Scientist: The binder covers a patch of strands and loops on its target, a VOC domain-containing protein, where tyrosines lie among acidic residues.

The target is: MASKGNDKRIDYVEFNVTDIAASKAFYGSAFGWTFTDYGPEYCEFADGRLTGGFTTLGPVRSGGPLVIIYADQIEDAQRRVEAAGGKIVKPIFTFPGGRRFHFADPDGYELAVWSAQ

The starting minibinder, 67 residues long, is: QTLEEILENLPKSKHPRMAFEALMEYYERELKKAAKKGKDSPEYKEVLRQMIEVIRVFEEIMKKRSQ

Backbone model:
């Protein structure tokens, strides 16, 4: 049953990935996301706020919107991303609203992490 | 992943149609592989049985949404 209040809102984010196990390992250790598998080619992830998917049924695509993850402690987030095998694309930089860094995930998708701190 | 895990989790999915379609793509490929041993083989029958169970659960999910 679809919940009320979802009309015209972002409801789900889906990544085409090459290796679901690798994506789970990365996002699980870096950010604490959790996962439910539906066969070997589809996985549902949850970050506690949003649900999304990993699928091997389509090609990895370059470009697209930038997914930005919030973190309370941005240096800790950067260490966790690096420890999980992510590559830092733009190191932590400051802007008037906070700080941010960019990384590449296992498939080369660029994402960012930001913090008000 | 076991069939029991799939059947337990599918009703909890936020997007069960997407999960179902991915499962059907997977089972269709497994069924083609098993067909090489014959459609009367235990391998073919087992894949078909699992596929039918997942279809039944998905139909129940969709039925509840229409009520």
């Amino acid at each position: 049953m679809a919940s009320k209040g979802n009309d015209k809102r972002i409801d789900y984010v889906e990544f085409n990935v090459t290796d679901i196990a690798a994506s789970k390992a990365f996002y699980g250790s870096a950010f604490g996301w959790t996962f439910t598998d539906y066969g070997p080619e589809y996985c549902e992830f949850a970050d506690g706020r949003l649900t999304g998917g990993f699928t091997t049924l389509g090609p990895v695509r370059s470009g697209g919107p930038l997914v930005i993850i919030y973190a309370d402690q941005i240096e800790d987030a950067q260490r966790r991303v690096e420890a999980a095998g992510g590559k830092i694309v733009k190191p932590i930089f400051t802007f008037p609203g906070g700080r941010r860094f960019h990384f590449a995930d296992p498939d080369g998708y660029e994402l960012a992490v930001w913090s008000a701190q | 992943q076991t069939l029991e895990e799939i059947l337990e989790n599918l009703p909890k999915s936020k997007h069960p149609r997407m999960a179902f379609e991915a499962l059907m793509e997977y089972y269709e490929r497994e069924l083609k592989k098993a067909a090489k041993k014959g459609k009367d083989s235990p391998e073919y029958k087992e894949v078909l049985r699992q596929m039918i169970e997942v279809i039944r659960v998905f139909e129940e999910i969709m039925k509840k949404r229409s009520q």

Colleague: All structures and binding changes here are computed predictions, not measurements.

Scientist: The first step changes the binder's loop serine 13 to lysine and second-helix alanine 19 to valine. Both touch target Tyr38; Ser13 also hydrogen-bonds to target Glu44, and Ala19 meets target Tyr42. Does this sacrifice binding strength?

Colleague: Yes, predicted strength falls sharply, and the binder has no reliable placement. Lysine may be too long for serine's niche.

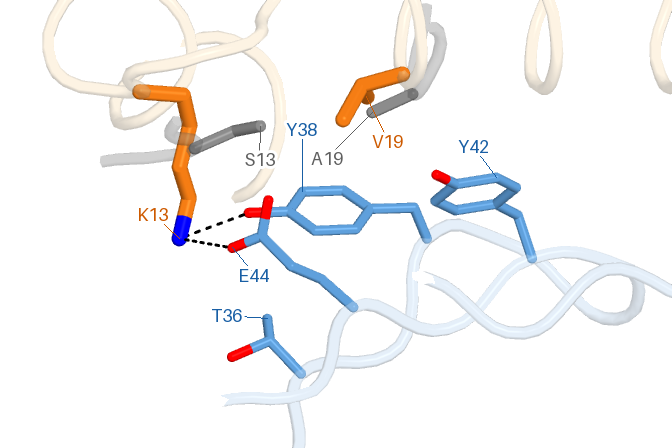
Serine 13 to lysine and alanine 19 to valine (old gray, new orange), with target Thr36, Tyr38, Tyr42 and Glu44 (blue). Only one of the repeated predictions is pictured each time, with dashes for its possible hydrogen bonds; the text counts only contacts that most of the models share.

Scientist: Alanine 19 to valine returns with isoleucine 6 to tryptophan, at a first-helix position lacking steady target contact. How does the interaction change?

Colleague: It is essentially unaltered in the prediction. Trp6 reaches target Tyr38, Gly39 and Pro40, while Val19 keeps only Tyr38. Valine seems tolerable here, implicating lysine in the previous loss.

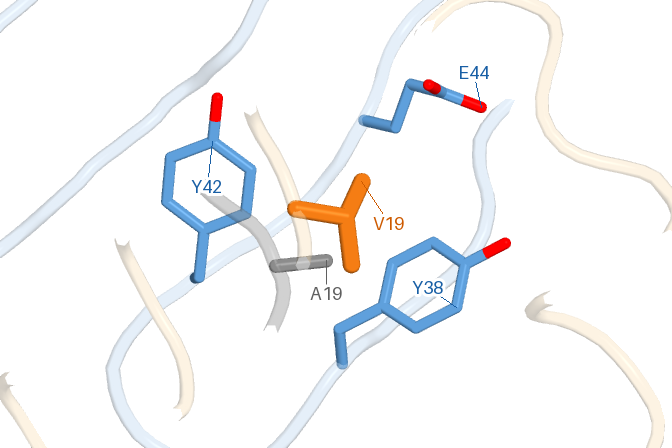
Alanine 19 to valine, with target Tyr38, Tyr42 and Glu44.

Scientist: First-helix Asn9 touches target Thr36 and Tyr38, and second-helix Tyr26 touches target Pro40. With asparagine 9 to valine and tyrosine 26 to methionine, is the binder less sticky?

Colleague: No, it is modelled as about equally sticky. Both retain their contacts, and position 9 hydrogen-bonds to target Tyr38 through its backbone, which may explain its tolerance.

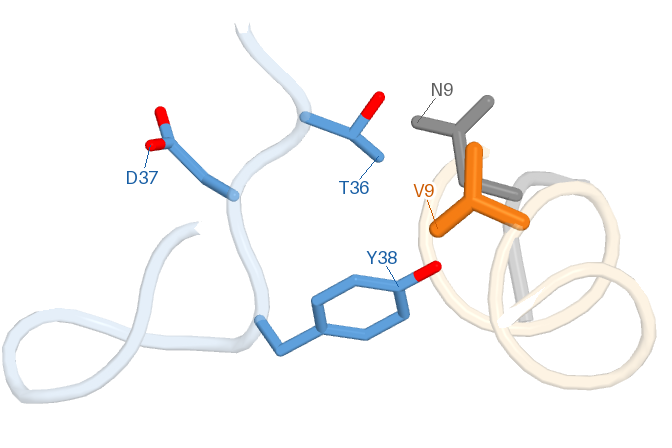
Asparagine 9 to valine, with target Thr36, Asp37 and Tyr38.

Scientist: In the binder's loops, Gln1 hydrogen-bonds to the backbone of target Asp37 and Gly39, and Lys14 forms a salt bridge with target Asp11. Are glutamine 1 to glutamate and lysine 14 to isoleucine likely to strengthen binding?

Colleague: No, they are predicted to weaken it. Glu1 puts negative charge beside target Asp37, and Ile14 touches target Tyr12 and Thr51 but forms no bridge. Both plausibly suit this acidic surface poorly.

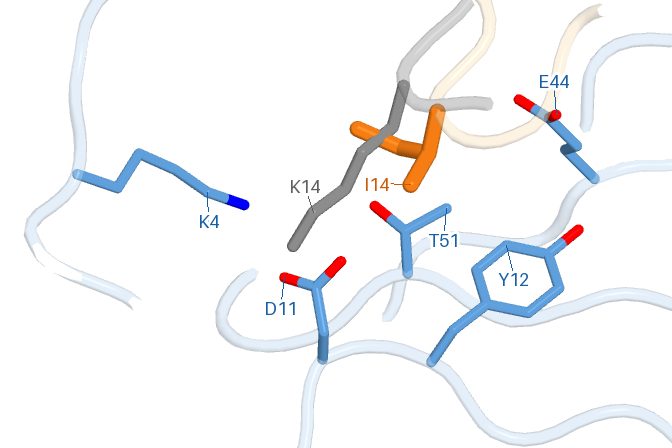
Lysine 14 to isoleucine, with target Lys4, Asp11, Tyr12, Glu44 and Thr51.

Scientist: Second-helix Leu23 and Tyr26 rest against target Tyr38 and Pro40, respectively. Is leucine 23 to glutamine with tyrosine 26 to tryptophan harmful or helpful?

Colleague: Very harmful in the prediction, which yields no dependable binding arrangement. A polar amide may spoil hydrophobic packing, or tryptophan may be too bulky.

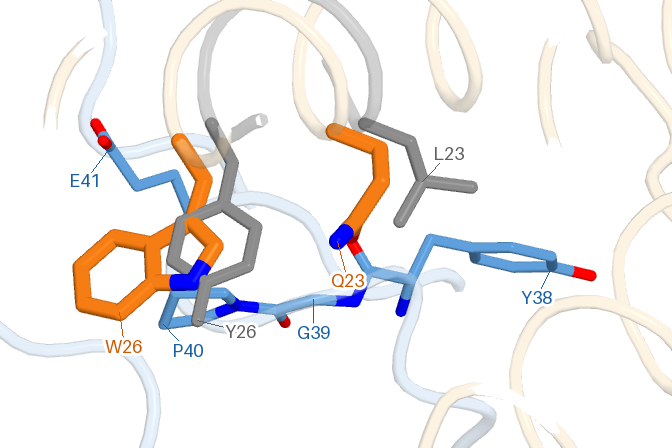
Leucine 23 to glutamine and tyrosine 26 to tryptophan, with target Tyr38, Gly39, Pro40 and Glu41.

Scientist: The parent sequence, our best so far, is still the original. Its Asn9 touches target Thr36 and Tyr38, and second-helix Met18 touches target Tyr42. Do asparagine 9 to alanine and methionine 18 to tyrosine undermine it?

Colleague: No, they build on it with a large predicted gain, and both carry forward. Ala9 retains target Tyr38. Tyr18 meets target Tyr12 and hydrogen-bonds to Asp11, which loses its bridge to binder Lys14. A ring bearing a hydroxyl plausibly suits that aromatic and acidic pair, though either replacement could contribute.

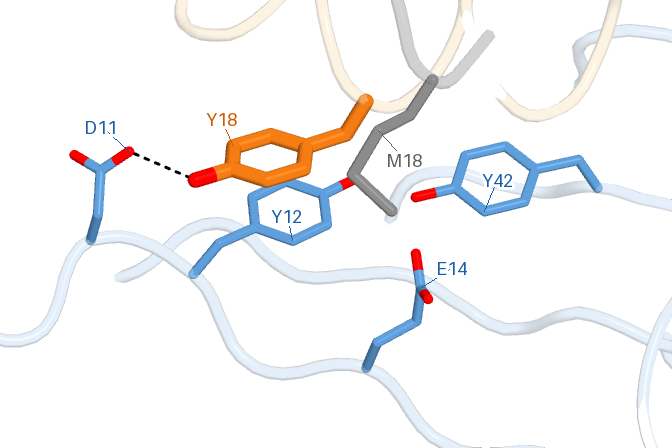
Methionine 18 to tyrosine, with target Asp11, Tyr12, Glu14 and Tyr42.

Scientist: Leu10 and Leu23, on the binder's first and second helices, both touch target Tyr38. Do leucine 10 to phenylalanine and leucine 23 to isoleucine sacrifice strength?

Colleague: Yes, much predicted strength is lost. Both still touch Tyr38, but binder Gln1 loses its bonds to target Asp37 and Tyr38. The altered shapes may displace the binder's tip.

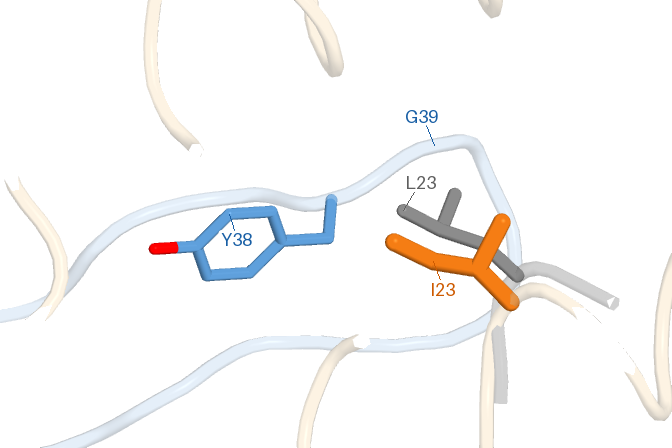
Leucine 23 to isoleucine, with target Tyr38 and Gly39.

Scientist: Binder Ser13 bonds to target Glu44, and Leu23 meets target Tyr38. How do serine 13 to threonine and leucine 23 to valine alter the interaction?

Colleague: The modelled interaction is greatly diminished. Those contacts persist and Thr13 adds Tyr38, but binder Gln1 loses the same bonds again. Branching near the backbone may fit poorly here.

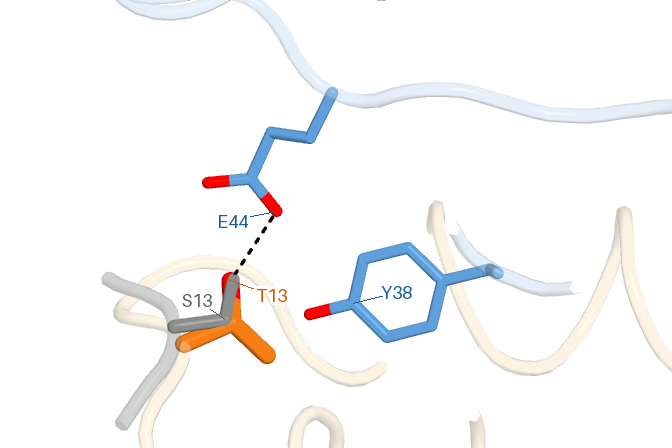
Serine 13 to threonine, with target Tyr38 and Glu44.

Scientist: Binder Tyr18 engages target Asp11 and Tyr12, while Tyr26 covers target Pro40 and Glu41. Do tyrosine 18 to leucine and tyrosine 26 to phenylalanine make the binder less sticky?

Colleague: Yes, far less sticky by prediction. Leu18 contacts target Tyr42 instead, and Phe26 keeps only Pro40. Both hydroxyls disappear, and losing the hydrogen bond to Asp11 probably matters.

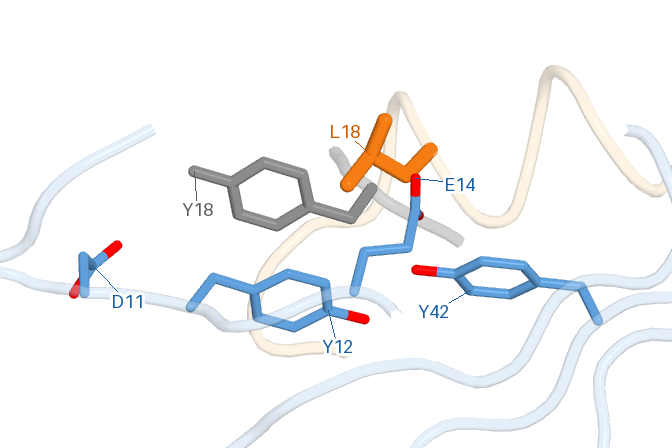
Tyrosine 18 to leucine, with target Asp11, Tyr12, Glu14 and Tyr42.

Scientist: The binder's loop His15 touches target Tyr12 and Thr51, near Tyr18's bond to target Asp11. Are histidine 15 to lysine and tyrosine 18 to histidine likely to strengthen binding?

Colleague: No, much weaker binding is expected. Lys15 forms a salt bridge with Asp11, but His18 settles against target Tyr42. The bridge apparently cannot make up for tyrosine's contacts.

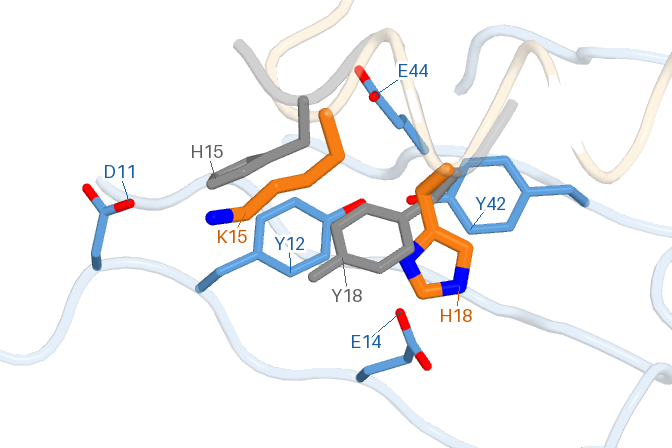
Histidine 15 to lysine and tyrosine 18 to histidine, the old binder overlaid on the new pose, with target Asp11, Tyr12, Glu14, Tyr42 and Glu44.

Scientist: Histidine 15 to lysine, beside target Tyr12 and Thr51, now accompanies glutamate 30 to leucine, at a second-helix position without steady target contact. Harmful or helpful?

Colleague: Helpful in the prediction, and both enter the parent sequence. Lys15 keeps histidine's contacts and adds a salt bridge to target Asp11, this time with binder Tyr18 retained. That charge pairing is a plausible cause, although Leu30, still without steady contact, could help indirectly.

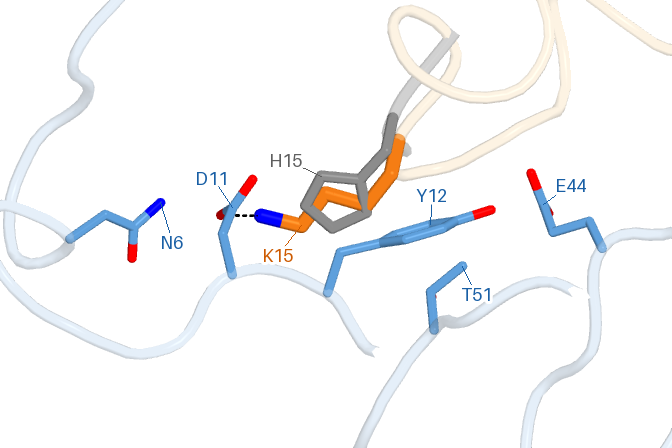
Histidine 15 to lysine, with target Asn6, Asp11, Tyr12, Glu44 and Thr51.

Scientist: Do serine 13 to threonine and leucine 23 to methionine, at the contacts with target Glu44 and Tyr38, undermine this parent sequence?

Colleague: Yes, predicted binding weakens. Both keep their partners, so the contacts do not explain the loss.

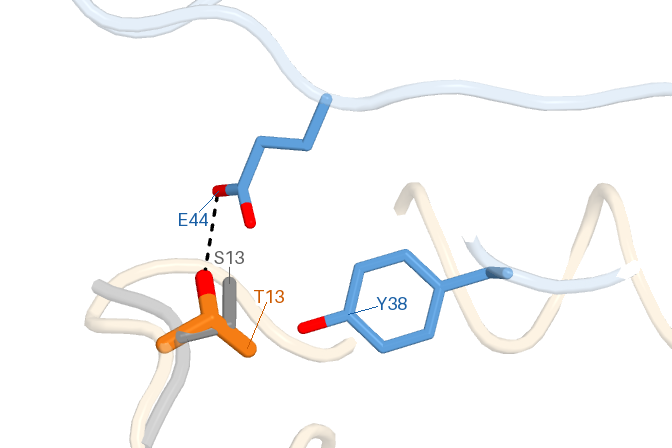
Serine 13 to threonine, with target Tyr38 and Glu44.

Scientist: Binder Gln1 bonds to the target backbone from Asp37 to Gly39, and Tyr26 covers target Pro40 and Glu41. Do glutamine 1 to histidine and tyrosine 26 to methionine sacrifice strength?

Colleague: Yes, computed strength drops. His1 makes no lasting contact, and Met26 only grazes its partners. Since methionine is tolerated in an earlier pairing, the missing glutamine bonds may matter more.

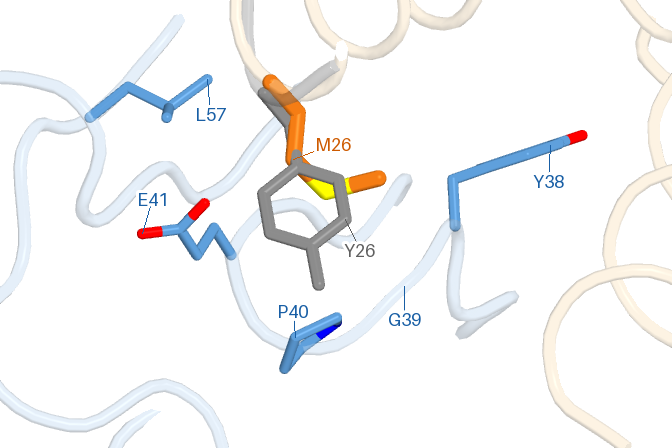
Tyrosine 26 to methionine, with target Tyr38, Gly39, Pro40, Glu41 and Leu57.

Scientist: Next come serine 13 to arginine, at the bond to target Glu44, and tyrosine 26 to arginine, over target Pro40 and Glu41. What happens to the interaction?

Colleague: It is predicted to diminish greatly, leaving the binder's placement uncertain. Despite the nearby acids, arginine may be too long at 13 or a poor substitute for the ring at 26.

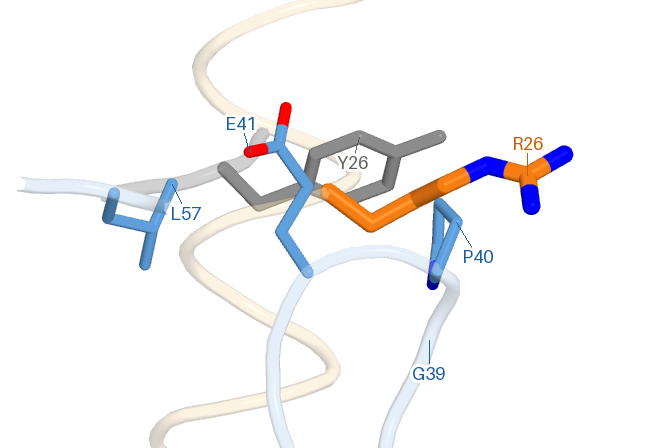
Tyrosine 26 to arginine, the variant overlaid on the earlier pose, with target Gly39, Pro40, Glu41 and Leu57.

Scientist: Binder Tyr18 holds target Asp11 and Tyr12, and second-helix Glu25 touches target Leu57. With tyrosine 18 to leucine and glutamate 25 to glutamine, is the binder less sticky?

Colleague: Yes, less sticky as modelled. The binder shifts, Gln25 keeps Leu57, and Leu18 again meets target Tyr42. This points once more to the missing tyrosine.

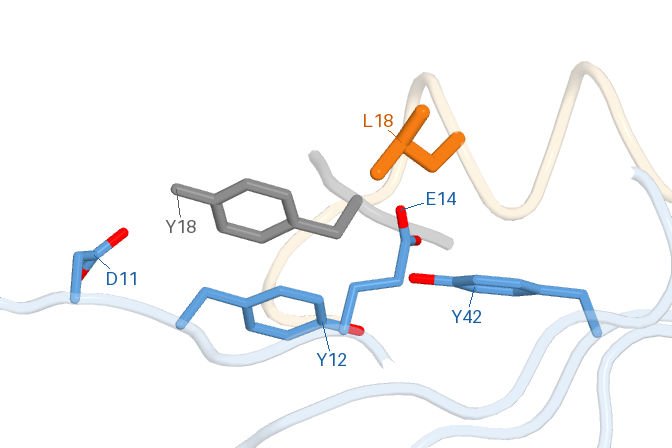
Tyrosine 18 to leucine, with target Asp11, Tyr12, Glu14 and Tyr42.

Scientist: Second-helix Arg29 bonds to the backbone of target Leu57. Is arginine 29 to phenylalanine, with tyrosine 18 to glutamate at the contact with target Asp11 and Tyr12, likely to strengthen binding?

Colleague: No, it is expected to weaken greatly. Phe29 has no stable contact, Glu18 touches target Tyr42 near Glu14, and binder Lys15 loses its salt bridge. Repulsion between the glutamates probably compounds the lost bonds.

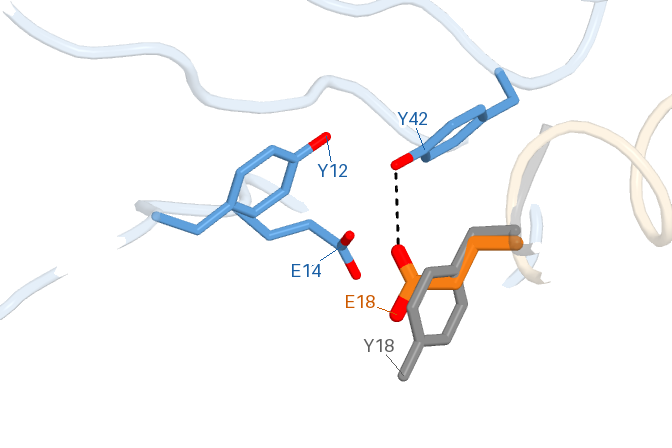
Tyrosine 18 to glutamate, the old binder overlaid on the new pose, with target Tyr12, Glu14 and Tyr42.

Scientist: Binder Tyr18 meets target Asp11 and Tyr12, and Ala19 meets target Tyr38 and Tyr42. Is tyrosine 18 to histidine with alanine 19 to valine harmful or helpful?

Colleague: Very harmful, by prediction. His18 keeps both partners, but Val19 trades target Tyr42 for Glu44, and binder Gln1 loses its bonds to the target backbone. A hydrogen bond to Asp11 is apparently not enough on its own.

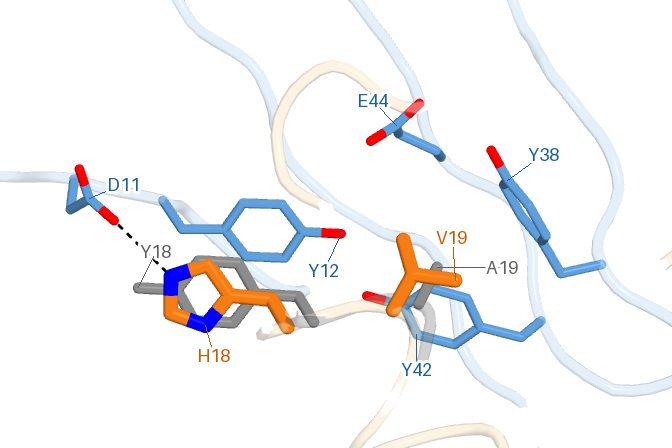
Tyrosine 18 to histidine and alanine 19 to valine, with target Asp11, Tyr12, Tyr38, Tyr42 and Glu44.

Scientist: Which design is best overall?

Colleague: The one carrying Ala9, Lys15, Tyr18 and Leu30. Its interface is confidently modelled, and its predicted binding is far better than the original's.

Its sequence is: QTLEEILEALPKSKKPRYAFEALMEYYERLLKKAAKKGKDSPEYKEVLRQMIEVIRVFEEIMKKRSQ

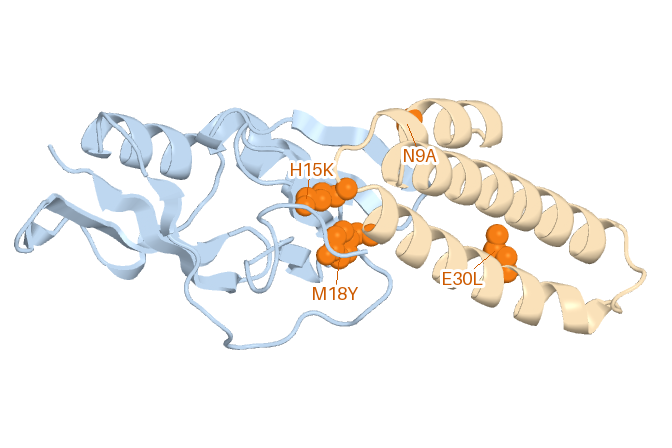
The final complex, target pale blue and binder pale orange, with side chains that differ from the start as orange spheres.

Scientist: What does this target want from a binder?

Colleague: The replacements come in pairs, so individual preferences are inferences. The predictions favor tyrosine at 18 and lysine at 15, supplying a hydrogen bond, positive charge and packing around target Asp11 and Tyr12. They favor Gln1 bonding to the target backbone, small Ser13 at target Glu44, and nonpolar Leu10, Ala19 and Leu23 around target Tyr38. Binder Tyr26 over target Pro40 and binder Arg29 at target Leu57 complete the patch, while position 9 accepts alanine or valine.

The predictions disfavor negative charge beside the target's acids, larger residues at 13, and losing Tyr18. Every variant that replaces Leu23 also fares worse, even with a similar hydrophobic side chain, so shape appears to matter there as well as chemistry.